The target is a DUF3055 domain-containing protein from Cytobacillus.

Target sequence: MKFLNQMYDDLEDVHARFVGFSSSITRYDFAIFAVPFFTKPLVVCLQTSCSTLLDIKDLDDRHYLQKAFQIESNEQTAELIQFFKLELNK

Starting minibinder sequence: SDLRLFSDAELTLSLRYDNDGGVTITVKDTAKDVSEEVVEIPKKVARALKKLFGGGGDAEQIDKNTFQVYAPAYNLLQ

In silico complex, binder last:
């Protein structure tokens, strides 16, 4: 009985927002979850299953983004930064 | 066209506190089966959560389109 009360208090459903763009080399698709329990949005790359907690302040750190999403190209990283600047303001 | 395929998914993430200081995360796709690629989306997300919070490996599949990840609560507050 005690567990039933706790289960009802804890459950929250968060729907993913799917966003993405195409580059000349590859395609990036992300699931973004705004979960209140997390301190930042959860962002999952659907091609690689790479993920991180990511907010707009993190976009100033290119090395962080390259490591988090396993991106080697500086050109793609710059495109991704501009893409996330638009999508994380929503 | 590829973006439209992923936008047809209706992916839900649910969190539940366990009494032992952990959190059970459930990833479920509630969309109708449109293609085989859509069926793989909750698996990919659950695998990502397992790598990020749960120590790696594959997430536990509890239904065709439903996966679970267990993680200590500290790992989610990074």
């Amino acid at each position: 009985m005690k567990f039933l009360n706790q289960m009802y208090d804890d459950l929250e459903d968060v729907h993913a927002r799917f966003v993405g763009f195409s580059s000349s080399i590859t395609r990036y698709d992300f699931a973004i979850f705004a979960v209140p329990f997390f301190t930042k949005p959860l962002v999952v790359c659907l091609q690689t299953s790479c993920s991180t907690l990511l907010d707009i302040k993190d976009l100033d750190d290119r090395h962080y983004l390259q490591k988090a999403f396993q991106i080697e190209s500086n050109e793609q990283t710059a495109e991704l930064i501009q893409f996330f600047k638009l999508e994380l303001n929503k | 066209s590829d973006l439209r395929l992923f936008s047809d998914a209706e992916l839900t993430l649910s969190l539940r506190y366990d009494n032992d200081g952990g959190v059970t995360i459930t990833v479920k796709d509630t969309a109708k089966d449109v293609s085989e690629e859509v069926v793989e989306i909750p698996k990919k997300v659950a695998r990502a959560l397992k790598k990020l919070f749960g120590g790696g490996g594959d997430a536990e599949q509890i239904d065709k389109n439903t996966f679970q990840v267990y993680a200590p609560a500290y790992n989610l507050l990074q």

All structures and binding outcomes here are computed rather than measured.

## Trial 1

Q: Does Leu11Ala/Leu15Lys/Leu49Ile bind more tightly or more loosely than its parent, the starting design?

A: Far more loosely, by prediction. In the parent, binder Leu11 rests against target Ala16, Phe18 and Phe33, Leu15 against target Val35 and Phe37, and Leu49 against target Leu42. The variant cannot be placed reliably. Three hydrophobic contacts are altered at once, so no single mutation takes the blame, and the parent stays.

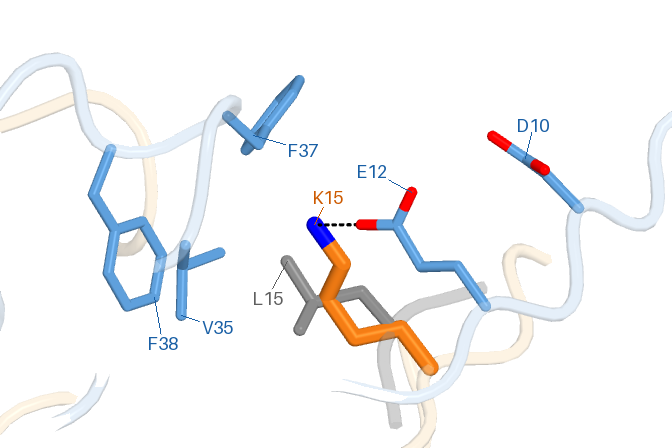
Leu15Lys, with the old side chain gray, the new one orange, and target residues including Val35, Phe37 and Phe38 blue. Throughout, dashed lines are the polar contacts of just the one model drawn; a bond that most other predictions lack is treated as absent in the text.

## Trial 2

Q: How does Leu3Asn/Leu11Asn/Leu52Ile fare compared with the parent?

A: It is predicted to fare far worse, with no dependable bound structure. In the parent, Leu3 in the first helix touches target Val19, while Leu52 in the second only grazes the target. Polar asparagine probably suits neither Leu3's site nor Leu11's aromatic surroundings.

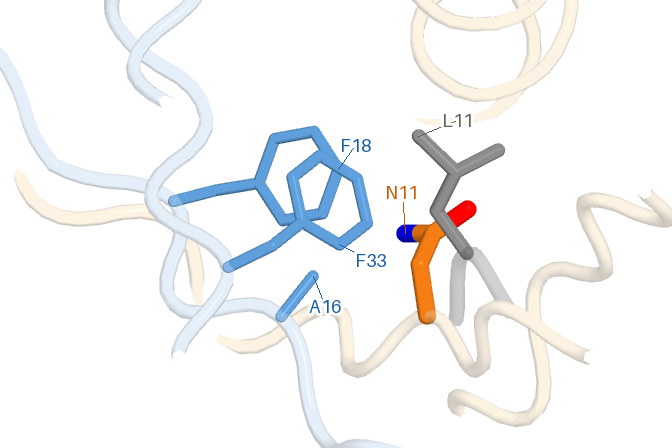
Leu11Asn beside target Ala16, Phe18 and Phe33.

## Trial 3

Q: Should Phe6Leu/Leu15Lys be considered a gain-of-binding variant?

A: No, predicted binding falls sharply, and no convincing complex emerges. The parent's Phe6, in the first helix, lies against target Asp29 and Leu46. Shrinking it could matter, as could placing a charge at binder position 15 beside nonpolar target residues; this pair cannot tell us which.

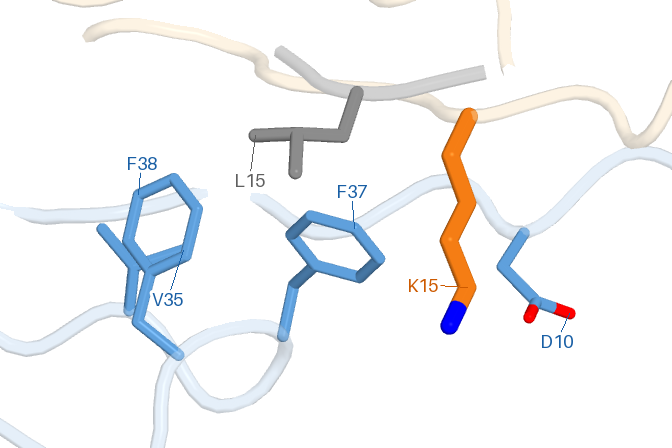
Leu15Lys near target Asp10, Val35, Phe37 and Phe38.

## Trial 4

Q: What does Phe6Leu/Ser14Tyr/Lys44Arg do to recognition of the target?

A: Predicted recognition improves, and this becomes the parent. Binder Leu6 keeps the contacts with target Asp29 and Leu46 and adds Phe18. On the binder's first strand, Tyr14 leans on target Asp13, where serine made a hydrogen bond. In the second helix, Arg44 retains the hydrogen bond to the backbone of target Leu46, and its own backbone bonds to target Ser49.

Binder Leu15 loses touch with target Phe37, but both its backbone and binder Tyr17 gain hydrogen bonds to target Glu12. Longer strand pairing may help, though the credit belongs to the set.

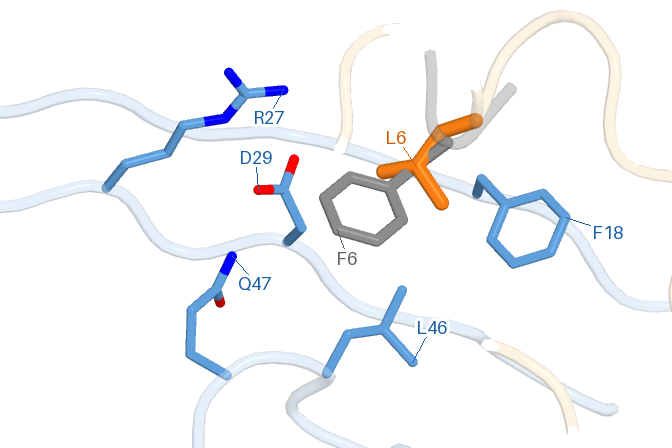
Phe6Leu among target Phe18, Asp29 and Leu46.

## Trial 5

Q: Is Leu15Lys alone a better binder, a worse binder, or equivalent?

A: A far worse binder in the prediction, with no trustworthy placement. The parent's Leu15 pairs its backbone with target Glu12. Lysine could offer the same backbone bond, so the likely trouble is its charge, which is costly to withdraw from water near target Val35 and Phe37. This mutation may suffice to explain trials 1 and 3.

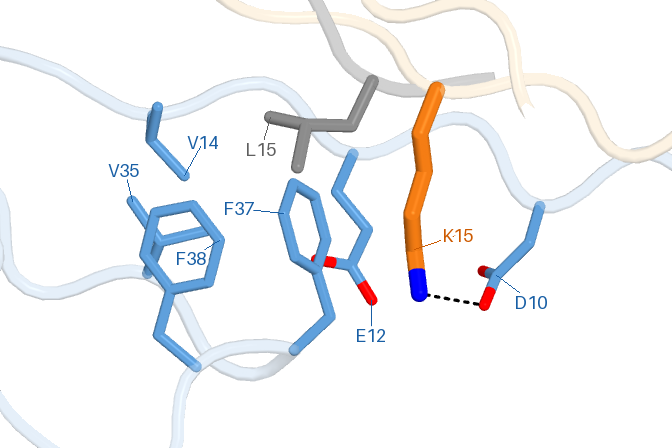
Leu15Lys with target Glu12, Val35, Phe37 and Phe38.

## Trial 6

Q: Does Asp2Met/Glu60Arg hold the target more tightly or more loosely than the parent does?

A: More tightly, as modelled, and both mutations carry forward. Neither original residue has a lasting contact with the target. Met2, in the binder's first helix, now reaches target Asp29 and Leu46, plausibly adding packing while removing a negative charge near an aspartate. Arg60, on the third strand, still makes no lasting contact, although a contribution through charge or folding cannot be excluded.

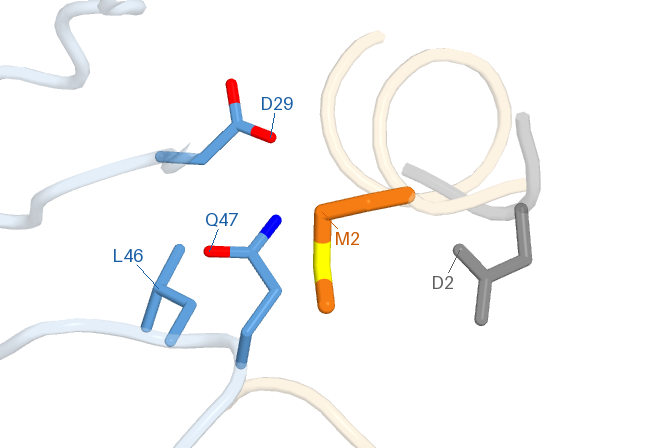
Asp2Met beside target Asp29, Leu46 and Gln47.

## Trial 7

Q: How does Leu11Val/Val23Tyr fare?

A: Far worse in predicted binding. Binder Val11 keeps the backbone bond to target Ala16 and the contact with Phe18, but loses leucine's packing against Ala16 and Phe33. On the second strand, Val23 only brushes target Phe37, whereas Tyr23 meets target Leu42 and hydrogen-bonds to Ser51. The binder sits differently, so these new contacts are not simple additions to the old interface.

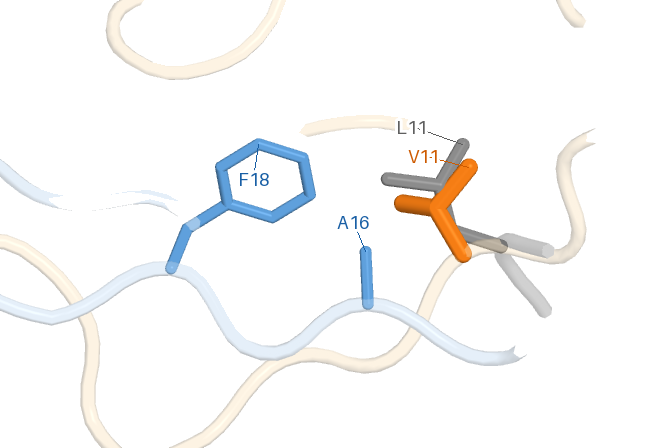
Leu11Val near target Ala16 and Phe18, with the old binder overlaid on the new pose.

## Trial 8

Q: Does Met2Gln/Lys51His/Leu52Ser count as a gain of binding?

A: No, it is predicted to lose binding. Gln2 gives up methionine's contacts with target Asp29 and Leu46, and His51 loses lysine's hydrogen bond to the backbone of target Ser49. Ser52 gains hydrogen bonds to target Ser51, while binder Phe53 trades target Phe38 for Leu42. The new bonds apparently fail to repay the losses.

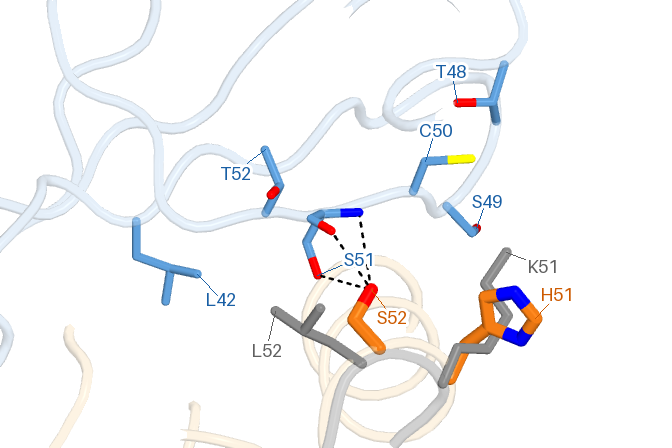
Lys51His/Leu52Ser alongside target Leu42, Ser49, Ser51 and Thr52.

## Trial 9

Q: How does Thr12Tyr/Arg16Met/Arg47Gln affect recognition?

A: Computed recognition suffers greatly. On the binder's first strand, Tyr12 rests on target His15 but loses threonine's hydrogen bond to it and contact with Asp13. Met16 keeps arginine's contact with target Leu11 and adds Met7. In the second helix, Gln47 scarcely reaches target Ser49, which arginine lies against. The lost hydrogen bond may matter, but these modest changes do not clearly explain so large a drop.

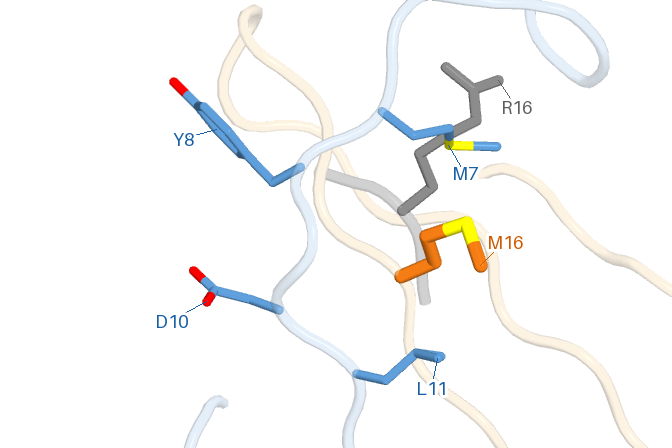
Arg16Met near target Met7, Tyr8, Asp10 and Leu11.

## Trial 10

Q: How should we rate Tyr17Gly/Ala48Leu/Leu52Phe: better, worse, or equivalent?

A: Far worse, by prediction, and its position on the target is uncertain. Glycine removes the binder side chain that hydrogen-bonds to target Glu12 and touches Phe37, and it may loosen the strand. Binder Ala48 sits against target Val44 and Ser49, so extra bulk there and at the lightly engaged position 52 could push the second helix away.

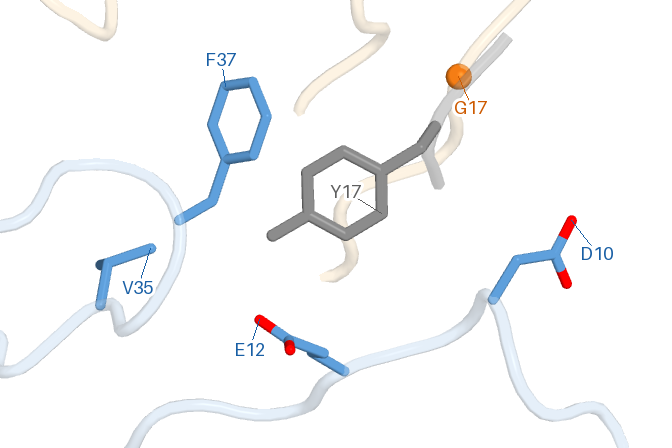
Tyr17Gly near target Glu12, Val35 and Phe37, with the variant overlaid on the parent's pose.

## Trial 11

Q: Is binding tighter or looser with Leu13Tyr/Ile41Met/Leu52Val?

A: It is expected to be much looser, and no reliable complex forms in the model. Binder Leu13 pairs its backbone with target Val14 and touches Phe33, Ile41 meets target Phe18, and Leu52 makes only glancing contact. A larger, hydroxyl-bearing tyrosine may fit poorly at position 13, but its effect is not isolated.

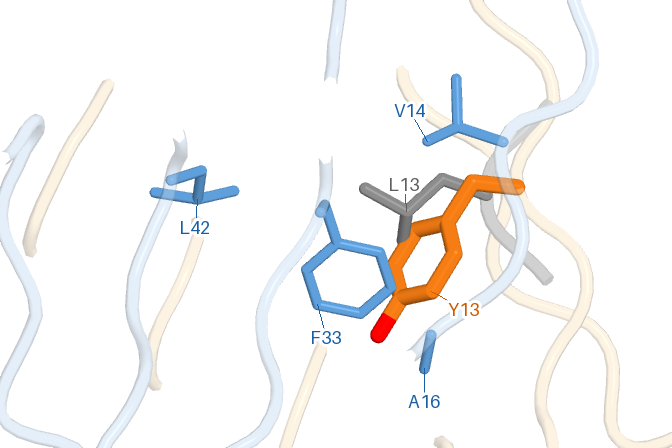
Leu13Tyr near target Val14, Phe33 and Leu42, with the variant overlaid on the parent's pose.

## Trial 12

Q: How does Phe53Pro fare beside the parent?

A: Its predicted binding is far worse, with no settled placement. The parent's Phe53, in the second helix, lies against target Phe38. Proline removes that aromatic contact and lacks the backbone amide hydrogen that a helix uses, so both packing and local shape may suffer.

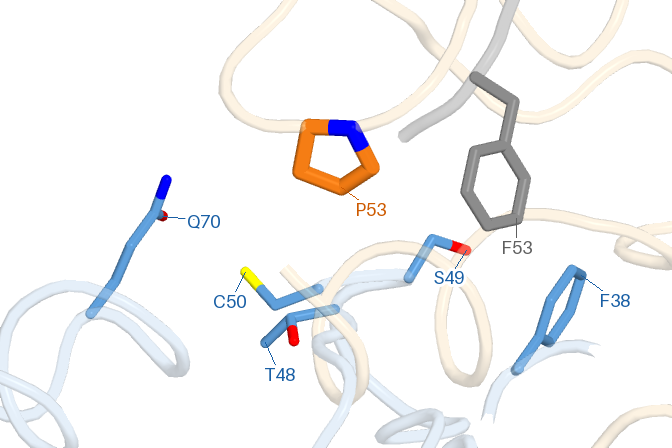
Phe53Pro with target Phe38, Ser49 and Cys50, the variant overlaid on the parent's pose.

## Trial 13

Q: Is Leu11Val/Thr12Ser/Leu15Ala a gain-of-binding variant?

A: No, the predicted loss is large. Three side chains on the binder's first strand shrink. Val11 stops packing against target Ala16, Ser12 keeps the bond to target His15 but leaves Asp13, and Ala15 leaves target Val35 and switches its backbone bond from target Glu12 to target Leu11. Binder Tyr17 also loses its bond to Glu12. A new salt bridge from binder Arg16 to target Asp10 seems unable to make up for the thinner packing.

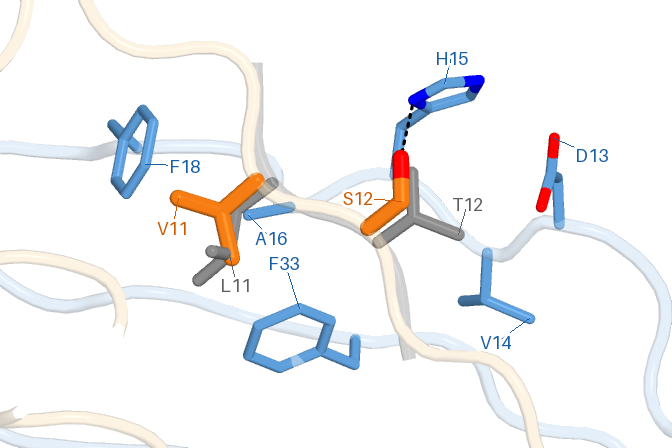
Leu11Val/Thr12Ser beside target Asp13, His15, Ala16, Phe18 and Phe33.

## Trial 14

Q: What effect does Leu11Ala alone have on recognition?

A: Predicted recognition suffers severely, leaving no credible bound arrangement. Alanine could still pair its backbone with target Ala16, but a methyl group cannot cover Ala16, Phe18 and Phe33 as leucine does. This suggests that binder Leu11 is a hydrophobic anchor, consistent with the earlier variants carrying asparagine or valine.

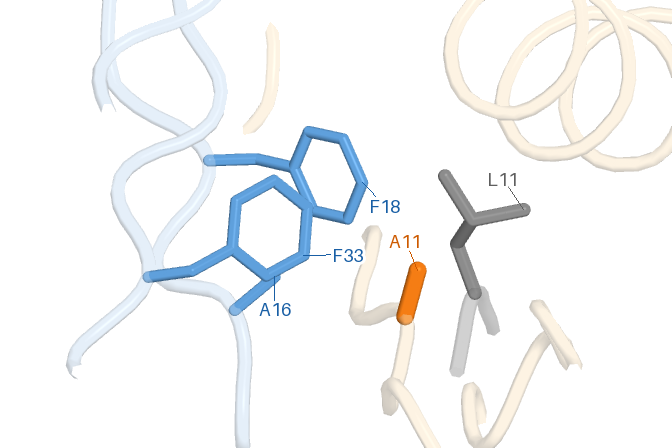
Leu11Ala facing target Ala16, Phe18 and Phe33.

## Trial 15

Q: Does Ala9Val make a better binder, a worse one, or an equivalent one?

A: A better binder, as computed, and it becomes the parent. Position 9 lies in the loop before the binder's first strand and touches target Phe18 with either side chain. Valine probably covers more of that ring. The gain comes even though binder Met2, Leu3 and Ile41 lose contact with target Leu46, Arg27 and Phe18, respectively.

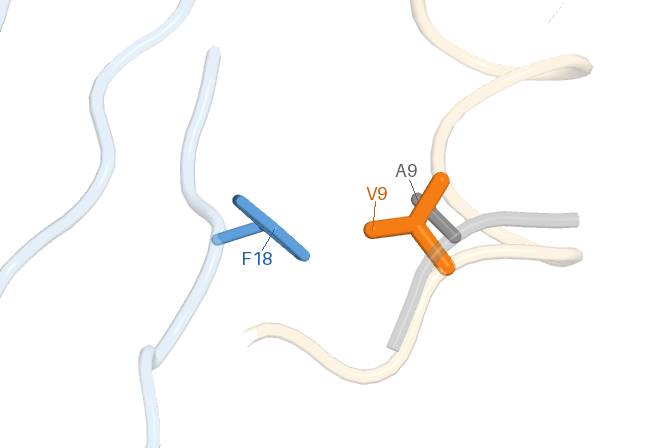
Ala9Val next to target Phe18.

## Trial 16

Q: Does Leu11Ala/Leu15Lys bind more tightly or more loosely than this parent?

A: Far more loosely, the prediction says, and it cannot be positioned with confidence. Binder Leu11 still covers target Ala16, Phe18 and Phe33 in the parent, and Leu15 touches target Val35. Each mutation is damaging alone in earlier trials, and Val9 does not rescue the pair.

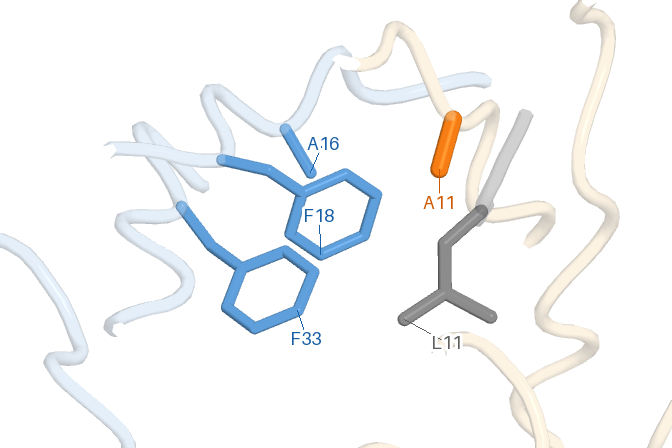
Leu11Ala with target Ala16, Phe18 and Phe33.

## Trial 17

Q: How does Ile25Val/Leu76His/Leu77Ile fare against the target?

A: It is modelled to fare far worse, with no clear binding arrangement. In the parent's third helix, Leu76 lies against target Phe38, while Leu77 has no consistent contact. Ile25, on the second strand, just brushes the same ring. A more polar histidine beside Phe38 is a plausible cause, though the other mutations could disturb the binder's own packing.

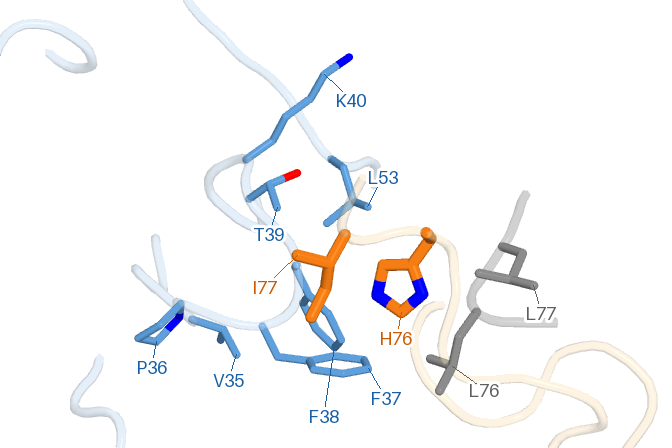
Leu76His/Leu77Ile near target Phe37 and Phe38, with the variant overlaid on the parent's pose.

## Trial 18

Q: Should we call Tyr14Phe/Ala48Ser a gain of binding?

A: No, predicted binding drops steeply, and the complex is too uncertain to interpret. Binder position 14, against target Asp13, loses a hydroxyl. Position 48 gains one where the parent's alanine nestles against target Val44 and Ser49 and bonds through its backbone to Ser51. That spot may be too close-fitting for a polar group, but the two effects cannot be separated, and the parent stays.

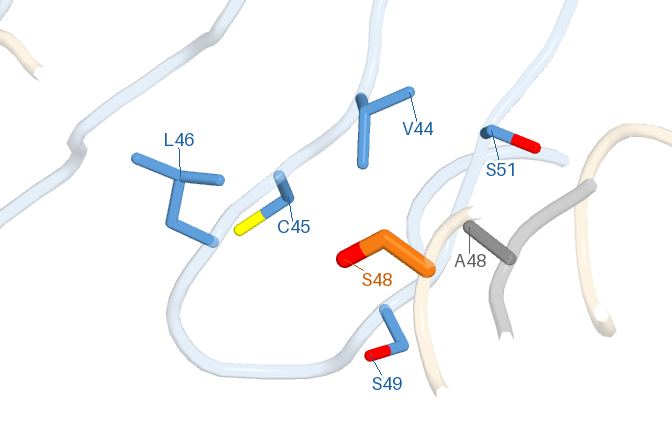
Ala48Ser near target Val44, Ser49 and Ser51, with the variant overlaid on the parent's pose.

## What this target wants

The best design comes from trial 15. It carries Asp2Met/Phe6Leu/Ala9Val/Ser14Tyr/Lys44Arg/Glu60Arg and is predicted to bind far better than the start.

Final sequence: SMLRLLSDVELTLYLRYDNDGGVTITVKDTAKDVSEEVVEIPKRVARALKKLFGGGGDARQIDKNTFQVYAPAYNLLQ

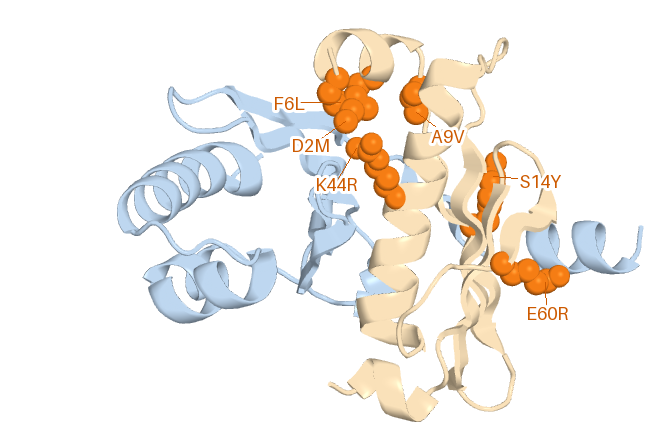
The final complex, with the target pale blue, the binder pale orange, and side chains that differ from the start as orange spheres.

The predictions favor a binder strand whose positions 11, 13 and 15 pair with the backbone of target Ala16, Val14 and Glu12, while their leucines cover target Phe18, Phe33 and Val35. The evidence is firmest for binder Leu11 and Leu15, each changed alone. Alongside them, Thr12 and Tyr17 supply hydrogen bonds to target His15 and Glu12.

Around this strand, the favored binder side chains are mostly nonpolar: Met2 by target Asp29, Leu6 and Val9 on target Phe18, and Phe53 and Leu76 on target Phe38. The second helix keeps a small Ala48 against the target, while Arg44 and Lys51 reach the target's backbone. Of these, only positions 9 and 53 are tested singly.

The predictions argue against shrinking binder Leu11, putting lysine at 15, or putting proline at 53. More tentatively, they disfavor bulk or polarity at 48, and giving up hydrophobic packing in exchange for new polar contacts.